The starting design is a nanobody modelled against a DUF2188 domain-containing protein, with its three CDR loops spread across the target's strands and a neighbouring helix.

Target: MQTAKWDFQITQPEQDGDEWRIGYTLISPIAGVPSERIAIDERFHSAHGAIAEATRLAQIHVADLNGEAPTFERPSDSEVPFDKDQRF

Starting nanobody: EVQLVESGGGLVQPGGSLRLSCAASGFLFRVISMSWVRQAPGKGLEWIGRINHRGSTDYNPSLKSLVTISRDNSKNTLYLQMNSLRAEDTATYYCARINSFDNLYFDIWGQGTTVTVSS

Co-folded model of the target and the binder:
Amino acid sequence: MQTAKWDFQITQPEQDGDEWRIGYTLISPIAGVPSERIAIDERFHSAHGAIAEATRLAQIHVADLNGEAPTFERPSDSEVPFDKDQRF
Amino acid sequence: EVQLVESGGGLVQPGGSLRLSCAASGFLFRVISMSWVRQAPGKGLEWIGRINHRGSTDYNPSLKSLVTISRDNSKNTLYLQMNSLRAEDTATYYCARINSFDNLYFDIWGQGTTVTVSS
């Protein structure tokens, strides 16, 4: 358990008319614990928007599974630009 | 293990209101979409509505004016507010976790809570 870490993979964005759908897969590091696909119940106006939200949710999810503090970010609708964008 | 436990059902008079709760455990509730479904005695399942991770809701059009779904992510709890209840709303009410792109399958269900609307 000290070395096992969950990871994730974003699914290919899928277009449905003018909207996009996406999900992500949680990749299990543990024998006997299956990987799990997560569907996001949201329609997006662009593929890049879908990828951005899927990445955000997946990162939160694996951090929780790994017992790590996630990179701080407000959930959806960031109202204020964060000046500590050390990773942008 | 993943668990969903409904509560708040009981006997209510016609015209009354009731709030059902669904306590979730064993998964990261705040990133997952949830649904309410009901089954009246002797009838099939009827979808009530759903709520996604952002709190956005979608309702069965025939029930939209009578119900409100909400969630409290700090308590891992899903809610169903029902108003102006009538005898036809007598049913077992289930919460369910959505994990399907086509929204036809719920992978985890609660045991249900029974609402009886009667004089």
């Amino acid at each position: 358990m000290q070395t096992a870490k969950w990871d994730f993979q974003i699914t290919q964005p899928e277009q449905d008319g003018d909207e996009w759908r996406i999900g992500y897969t949680l990749i299990s590091p543990i024998a006997g614990v299956p990987s799990e696909r997560i569907a996001i119940d949201e329609r997006f106006h662009s593929a890049h928007g879908a990828i951005a939200e899927a990445t955000r949710l997946a990162q939160i999810h694996v951090a929780d599974l790994n017992g790590e503090a996630p990179t701080f970010e407000r959930p959806s609708d960031s109202e204020v630009p964060f000046d500590k964008d050390q990773r942008f | 293990e993943v668990q969903l436990v409904e509560s708040g059902g009981g006997l209510v008079q016609p015209g009354g209101s009731l709030r059902l709760s669904c306590a979730a455990s064993g998964f990261l509730f705040r990133v997952i979409s949830m649904s309410w479904v009901r089954q009246a005695p002797g009838k099939g399942l009827e979808w009530i509505g759903r709520i996604n991770h952002r709190g956005s809701t979608d309702y069965n059009p025939s029930l939209k004016s009578l119900v409100t779904i909400s969630r409290d992510n700090s308590k891992n709890t899903l809610y169903l507010q029902m108003n102006s209840l009538r005898a036809e709303d007598t049913a077992t009410y289930y919460c369910a976790r959505i994990n399907s792109f086509d929204n036809l399958y719920f992978d985890i269900w609660g045991q249900g809570t029974t609402v009886t609307v009667s004089s």

Every structure and every change in binding here is a computed prediction, unconfirmed by measurement. Numbering runs sequentially along each chain and follows no antibody scheme.

CDR1 lies against the target's helix, from Leu57 to Asp64, and reaches its Ile38 and Asp41. CDR2 faces an acidic patch formed by target Asp41, Glu42 and Glu53. CDR3 pairs with target Glu36, hydrogen-bonds to the strand backbone and rests a phenyl ring on the strands. Each trial alters the best design so far, called the reference.

Trial 1 puts threonine in place of Leu28 and phenylalanine in place of Ile32, both in CDR1. The leucine touches target Ile60, His61 and Asp64, and the isoleucine touches target Ile38. With both swaps made, the nanobody is predicted to bind more tightly, and this variant becomes the reference. Thr28 hydrogen-bonds to target Asp64, Phe32 spans target Ile38 and His61, and binder Arg30 and Val31 take over the contact with target Ile60. A hydroxyl suits an acid and a ring covers more surface, but neither swap can be credited separately.

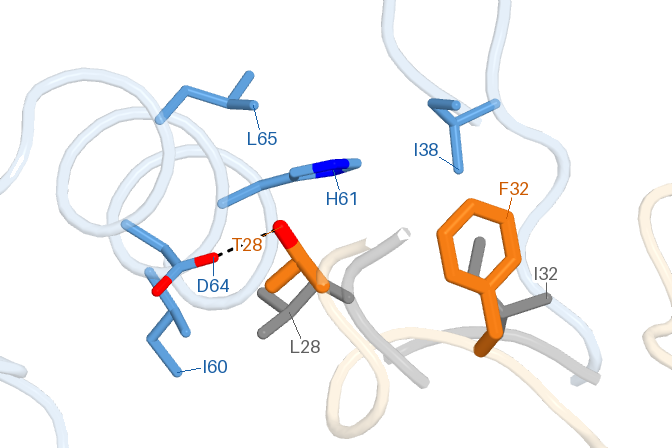
Threonine at 28 and phenylalanine at 32 near target Ile38, His61 and Asp64, with old side chains gray, new ones orange and target residues blue. Throughout, dashed lines are the polar contacts of just the one model drawn; some don't hold up in repeat predictions, and the text doesn't count them.

Trial 2 puts tyrosine in place of both Asn52 in CDR2 and Asn99 in CDR3. Both asparagines hydrogen-bond to the target's backbone, the first at Asp41 and the second at Arg37 and Ala39. Relative to the reference, the variant is expected to bind far worse. It cannot be placed reliably on the target. Bulky rings may not fit so near the backbone, though either swap could be responsible.

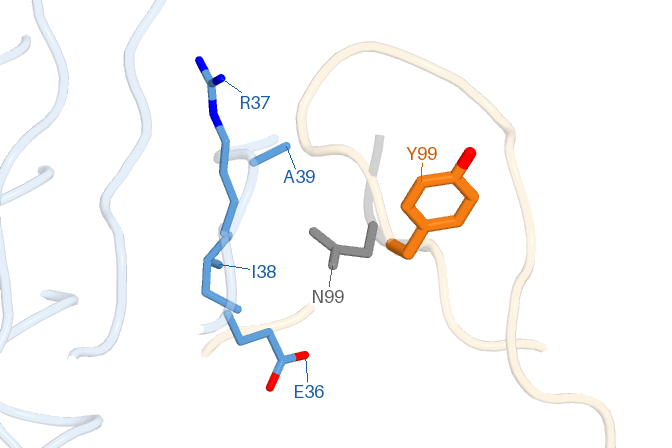
Tyrosine in place of Asn99, overlaid on the reference pose near target Arg37 and Ala39.

Trial 3 puts arginine in place of Thr28 in CDR1 and asparagine in place of Arg50 in CDR2. The threonine meets target His61 and Asp64, while Arg50 forms a salt bridge with target Asp41. Against the reference, computed binding is judged far worse. No dependable arrangement emerges, and both crowding at the helix and loss of the charge pair are plausible causes.

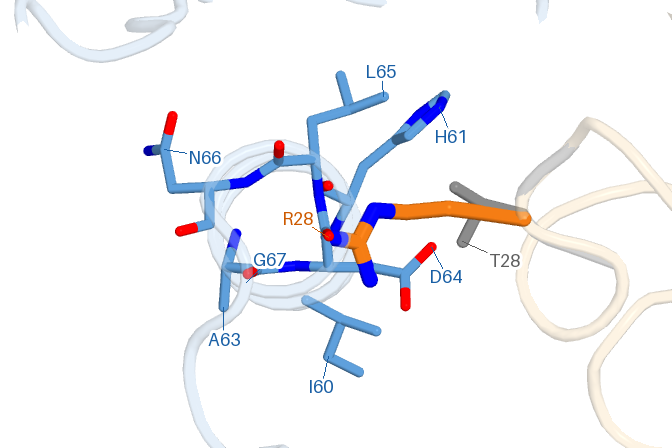
Arginine in place of Thr28, overlaid on the reference pose near target His61 and Asp64.

Trial 4 puts histidine in place of Arg30, a CDR1 residue touching target Ile60. With this swap, the nanobody is predicted to bind more loosely. Histidine keeps that contact, but the binder shifts and its Val31 leaves target Ile60. Arginine's reach or charge may help seat the loop.

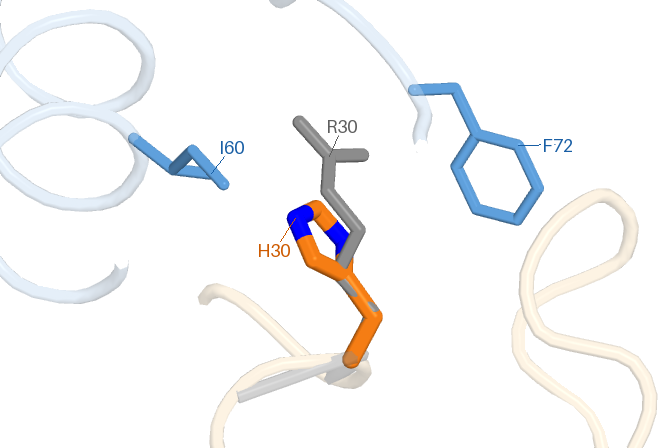
Histidine in place of Arg30 near target Ile60 and Phe72, with the reference overlaid on the new pose.

Trial 5 puts histidine in place of Asn103, a CDR3 residue with no consistent target contact. Relative to the reference, the variant is expected to bind far better, and it becomes the new reference, retaining Thr28 and Phe32. His103 rests against target Asp41 and hydrogen-bonds to it, and binder Arg50 also closes in on that acid. The larger side chain probably brings a hydrogen-bond donor within reach of the aspartate.

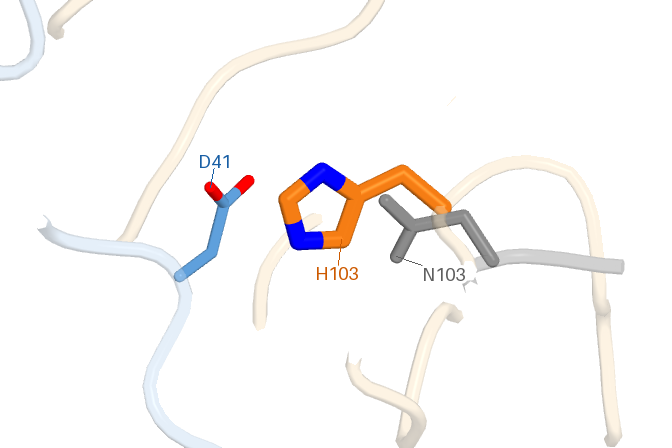
Histidine in place of Asn103, beside target Asp41.

Trial 6 puts tyrosine in place of His53 in CDR2, which hydrogen-bonds to target Glu42 and Glu53 and touches target Leu57. Computed binding is judged worse than that of the reference. Tyrosine keeps those partners and adds target Ile40, but binder Arg50 and Arg54 lose close packing with target Asp41 and Glu53, respectively. The larger ring seems to gain contact at its neighbours' expense.

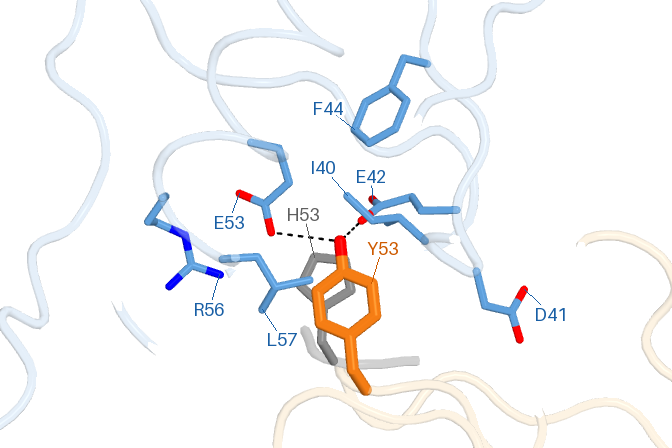
Tyrosine in place of His53, among target Ile40, Glu42, Glu53 and Leu57.

Trial 7 puts tryptophan in place of Tyr59 in CDR2 and aspartate in place of Ser100 in CDR3. The tyrosine has no regular partner, and the serine only grazes target Ala39. Once both are swapped, predicted binding is much looser. The nanobody sits differently, with Asp100 hydrogen-bonded to the backbone of target Asp41 and Trp59 still unengaged. Negative charge near the acidic patch may drive the rearrangement.

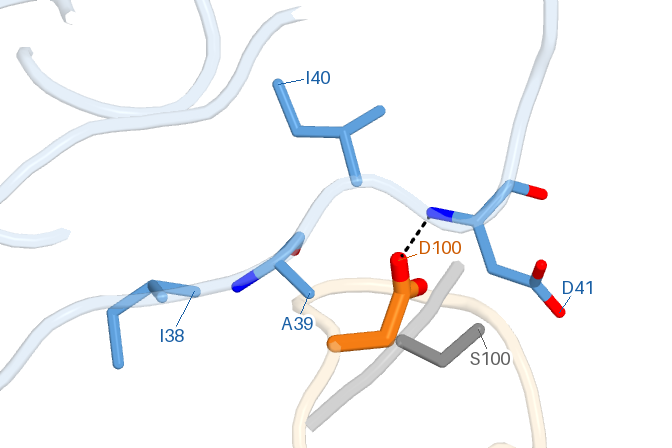
Aspartate in place of Ser100 near target Ala39 and Asp41, with the reference overlaid on the new pose.

Trial 8 puts glutamate in place of Phe101, the CDR3 ring lying on target Arg21, Ile22 and Ala39. Relative to the reference, this is expected to bind far worse. The binder moves, and Glu101 forms a salt bridge with target Arg37. That charge pair apparently cannot replace the ring's broad nonpolar contact.

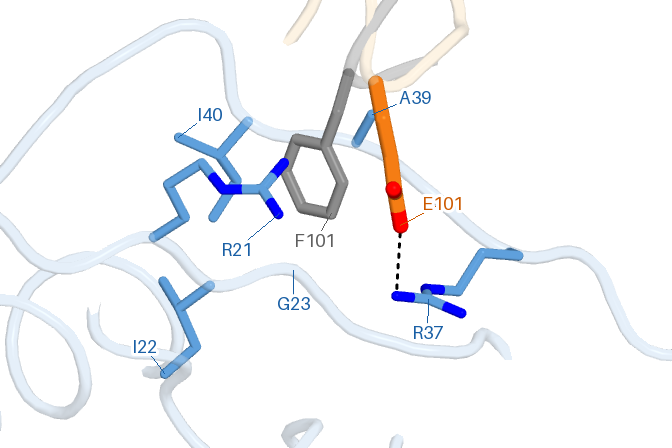
Glutamate in place of Phe101, near target Arg21, Ile22, Arg37 and Ala39.

Trial 9 puts lysine in place of Asn52 in CDR2, which touches target Asp41 and hydrogen-bonds to its backbone. Computed binding is judged about equivalent, so the reference stays. In a shifted pose, Lys52 forms a salt bridge with target Glu42 and binder Ile98 reaches target Asp41, while binder His53 and Arg54 lose contacts with that glutamate. Gains and losses appear to cancel.

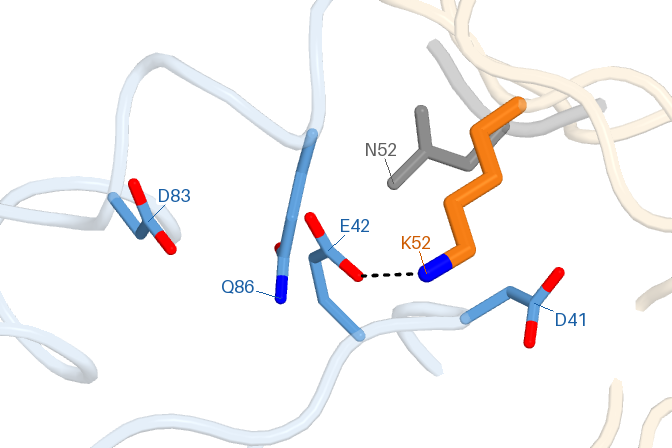
Lysine in place of Asn52, near target Asp41 and Glu42.

Trial 10 puts glutamine in place of Phe32 in CDR1 and tyrosine in place of Asp58 in CDR2. The phenylalanine touches target Ile38 and His61, whereas the aspartate has no lasting contact. With these swaps, the nanobody is predicted to bind much more loosely. Its position is uncertain. Losing the Phe32 ring is the likelier cause, although the trial does not isolate it.

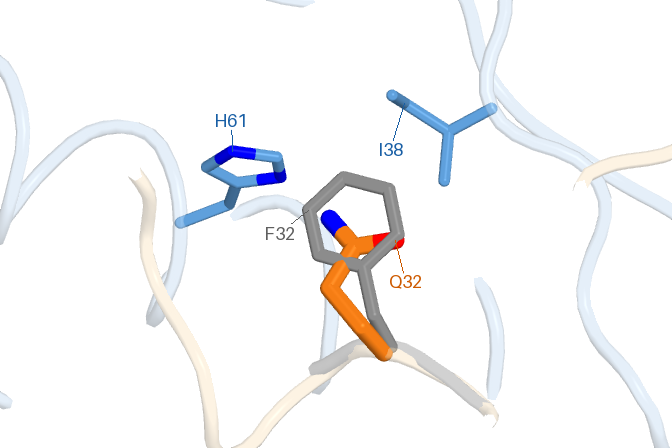
Glutamine in place of Phe32, overlaid on the reference pose near target Ile38 and His61.

Trial 11 puts glutamine in place of Arg97 in CDR3, which forms a salt bridge with target Glu36. Compared with the reference, the variant is expected to bind far worse. Gln97 finds no stable partner and the binder shifts, suggesting that the charge pair anchors CDR3.

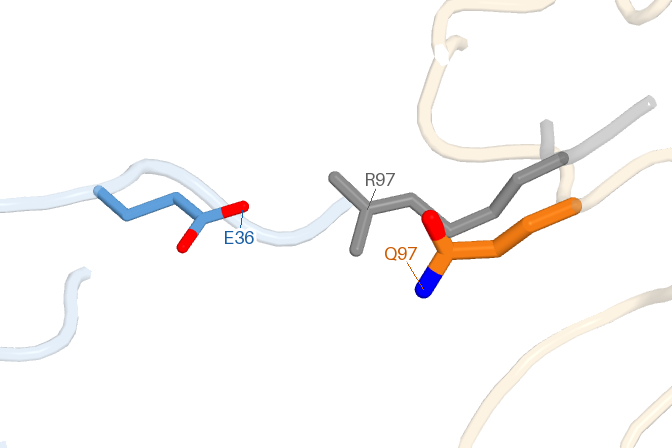
Glutamine in place of Arg97, with target Glu36.

Trial 12 puts tyrosine in place of Phe101 and aspartate in place of Leu104, both in CDR3. The ring covers target Arg21, Ile22 and Ala39, and the leucine makes no persistent contact. Computed binding is judged far worse. Tyr101 keeps the ring's partners and adds a backbone hydrogen bond with target Arg43, but the binder moves and its Asn52 loses packing against target Asp41. Asp104 stays unengaged. Either the hydroxyl or the added charge could be at fault.

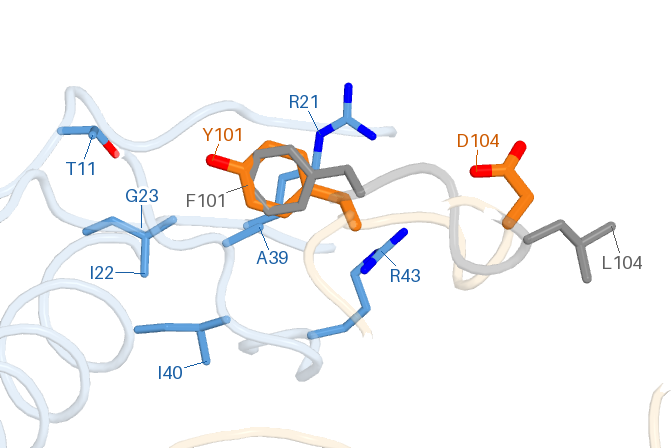
Tyrosine at 101 and aspartate at 104, with target Arg21, Ile22, Ala39 and Arg43.

Trial 13 puts aspartate in place of Ser33 in CDR1 and leucine in place of His103 in CDR3. Both old residues hydrogen-bond to target Asp41. Once they are replaced, predicted binding is much weaker. No trustworthy placement is found, plausibly because the target's acid loses hydrogen-bond donors and faces a like charge.

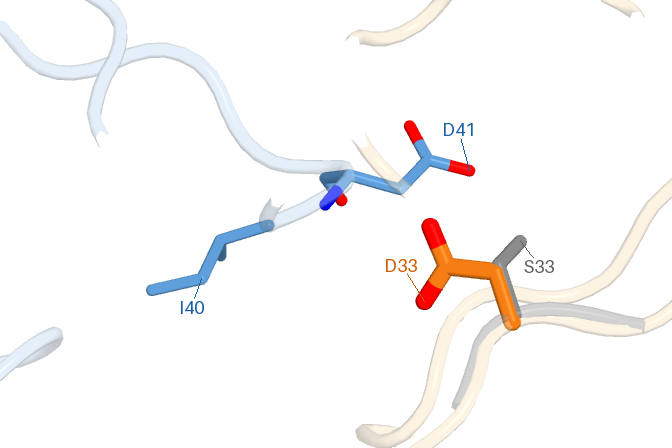
Aspartate in place of Ser33, overlaid on the reference pose near target Ile40 and Asp41.

Trial 14 puts glutamine in place of Arg30, which touches target Ile60 from CDR1. Relative to the reference, this is expected to bind far worse. The complex has no well-defined arrangement. As with histidine, lost length or charge may matter, but the contact with target Ile60 hardly explains so large an effect.

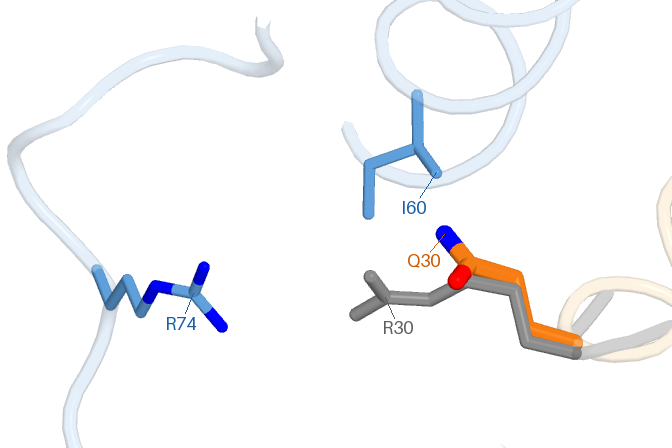
Glutamine in place of Arg30, overlaid on the reference pose near target Ile60 and Arg74.

Trial 15 puts tyrosine in place of Arg50, CDR2's salt-bridge partner for target Asp41. Against the reference, computed binding is judged far worse. The binder cannot be positioned with confidence, and a neutral ring is presumably a poor substitute for a flexible, positive side chain.

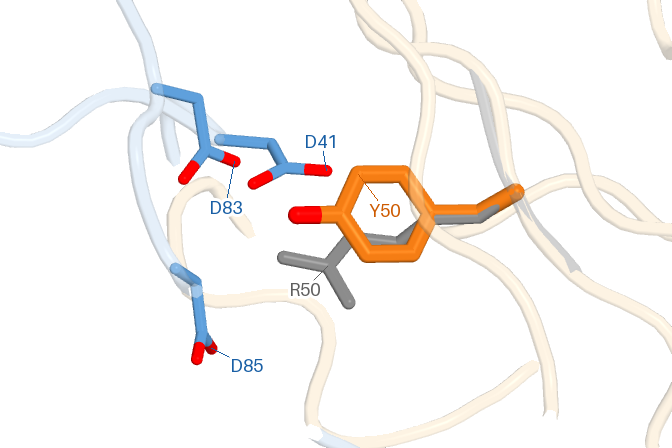
Tyrosine in place of Arg50, overlaid on the reference pose near target Asp41, Asp83 and Asp85.

Trial 16 puts leucine in place of Arg54 in CDR2, which forms salt bridges with target Glu42 and Glu53 but lies near target Arg56. With this swap, the nanobody is predicted to bind much more loosely. Its placement is unresolved. The salt bridges probably outweigh any repulsion between the arginines.

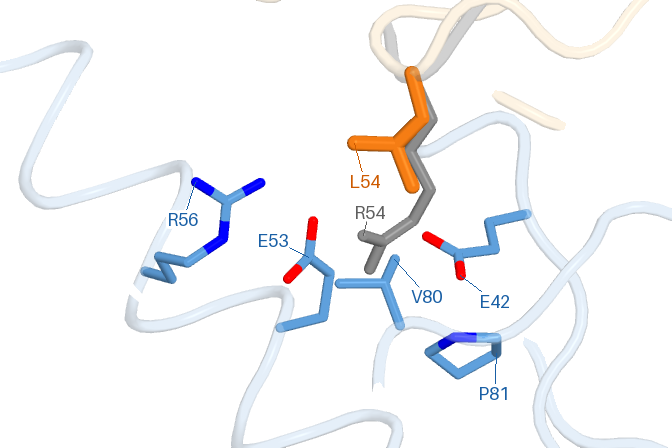
Leucine in place of Arg54, overlaid on the reference pose near target Glu42, Glu53 and Arg56.

Trial 17 puts leucine in place of His53, the CDR2 residue meeting target Glu42, Glu53 and Leu57. Compared with the reference, the variant is expected to bind far worse. No clear binding mode emerges. Leucine's side chain cannot hydrogen-bond to the acids, and the tyrosine result suggests that compactness matters along with polarity.

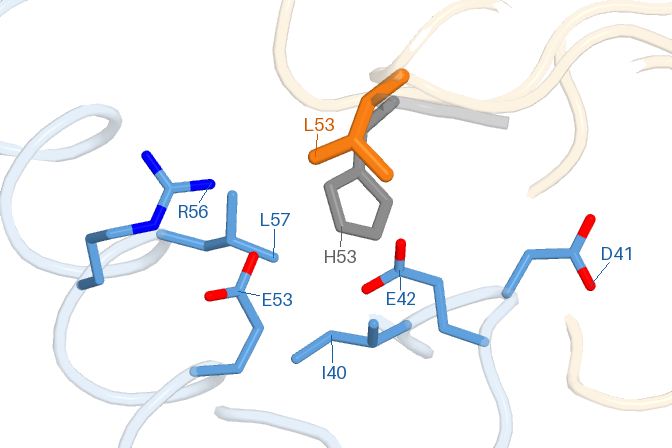
Leucine in place of His53, near target Glu42, Glu53 and Leu57.

Trial 18 puts serine in place of Arg50 in CDR2, which pairs with target Asp41. Computed binding is judged far worse. The binder shifts, and Ser50 holds no regular contact. Since both a small and a large neutral residue fare badly here, charge with reach is the likely requirement.

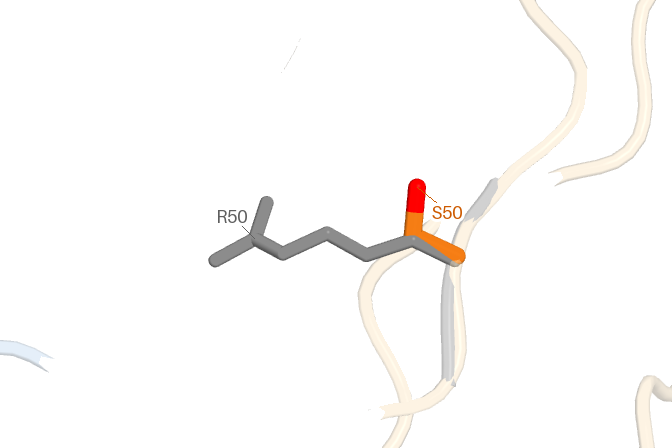
Serine in place of Arg50, with the reference overlaid on the new pose and no target residue near enough to draw.

Trial 19 puts alanine in place of Asp58 in CDR2 and tryptophan in place of Phe101 in CDR3. The aspartate is unengaged, and the ring lies on target Arg21, Ile22 and Ala39. After both swaps, predicted binding is much looser. Ala58 finds no partner, Trp101 spreads onto target Thr11 and Gly23, and binder Asp102 pairs with target Arg21. However, the pose changes and binder His103 loses target Asp41. The larger ring may pull CDR3 out of position, though its effect is not isolated.

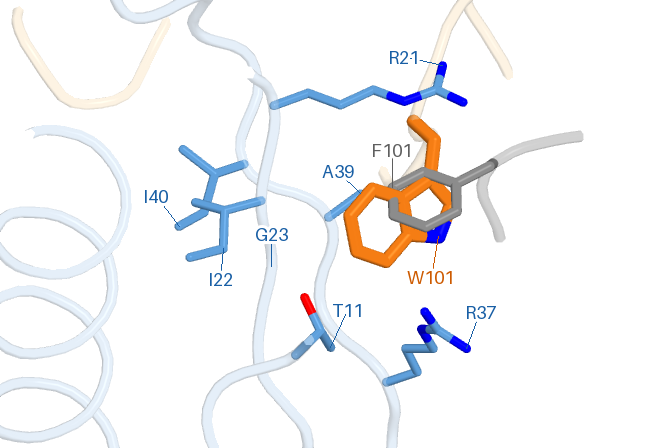
Tryptophan in place of Phe101, near target Thr11, Ile22, Gly23 and Ala39.

The best design overall comes from trial 5 and carries Thr28, Phe32 and His103. It is predicted to bind far better than the start, with moderate confidence in the modelled interface.

Final nanobody: EVQLVESGGGLVQPGGSLRLSCAASGFTFRVFSMSWVRQAPGKGLEWIGRINHRGSTDYNPSLKSLVTISRDNSKNTLYLQMNSLRAEDTATYYCARINSFDHLYFDIWGQGTTVTVSS

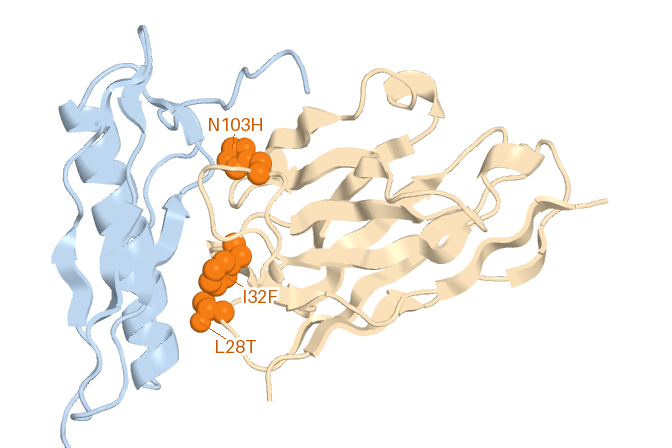
The whole final complex, with the target pale blue, the binder pale orange and side chains that differ from the start as orange spheres.

The predictions favor a binder that meets this target's acids with positive charges and hydrogen-bond donors. Binder Ser33, Arg50, Asn52 and His103 surround target Asp41, although lysine is tolerated at 52. Binder His53 and Arg54 engage target Glu42 and Glu53, Arg97 pairs with target Glu36, and Asn99 follows the strand backbone.

Along the helix, the predictions favor arginine at binder position 30, together with a small hydroxyl-bearing residue at 28 and an aromatic ring at 32, whose benefit is seen only as a pair. On the strands, they favor phenylalanine at binder position 101. They argue against neutralizing the interface arginines, replacing binder His53 with a nonpolar or bulkier residue, and, less certainly, adding acids near target Asp41. Larger rings call for particular care, since a new contact can cost the ones that neighbouring residues already make.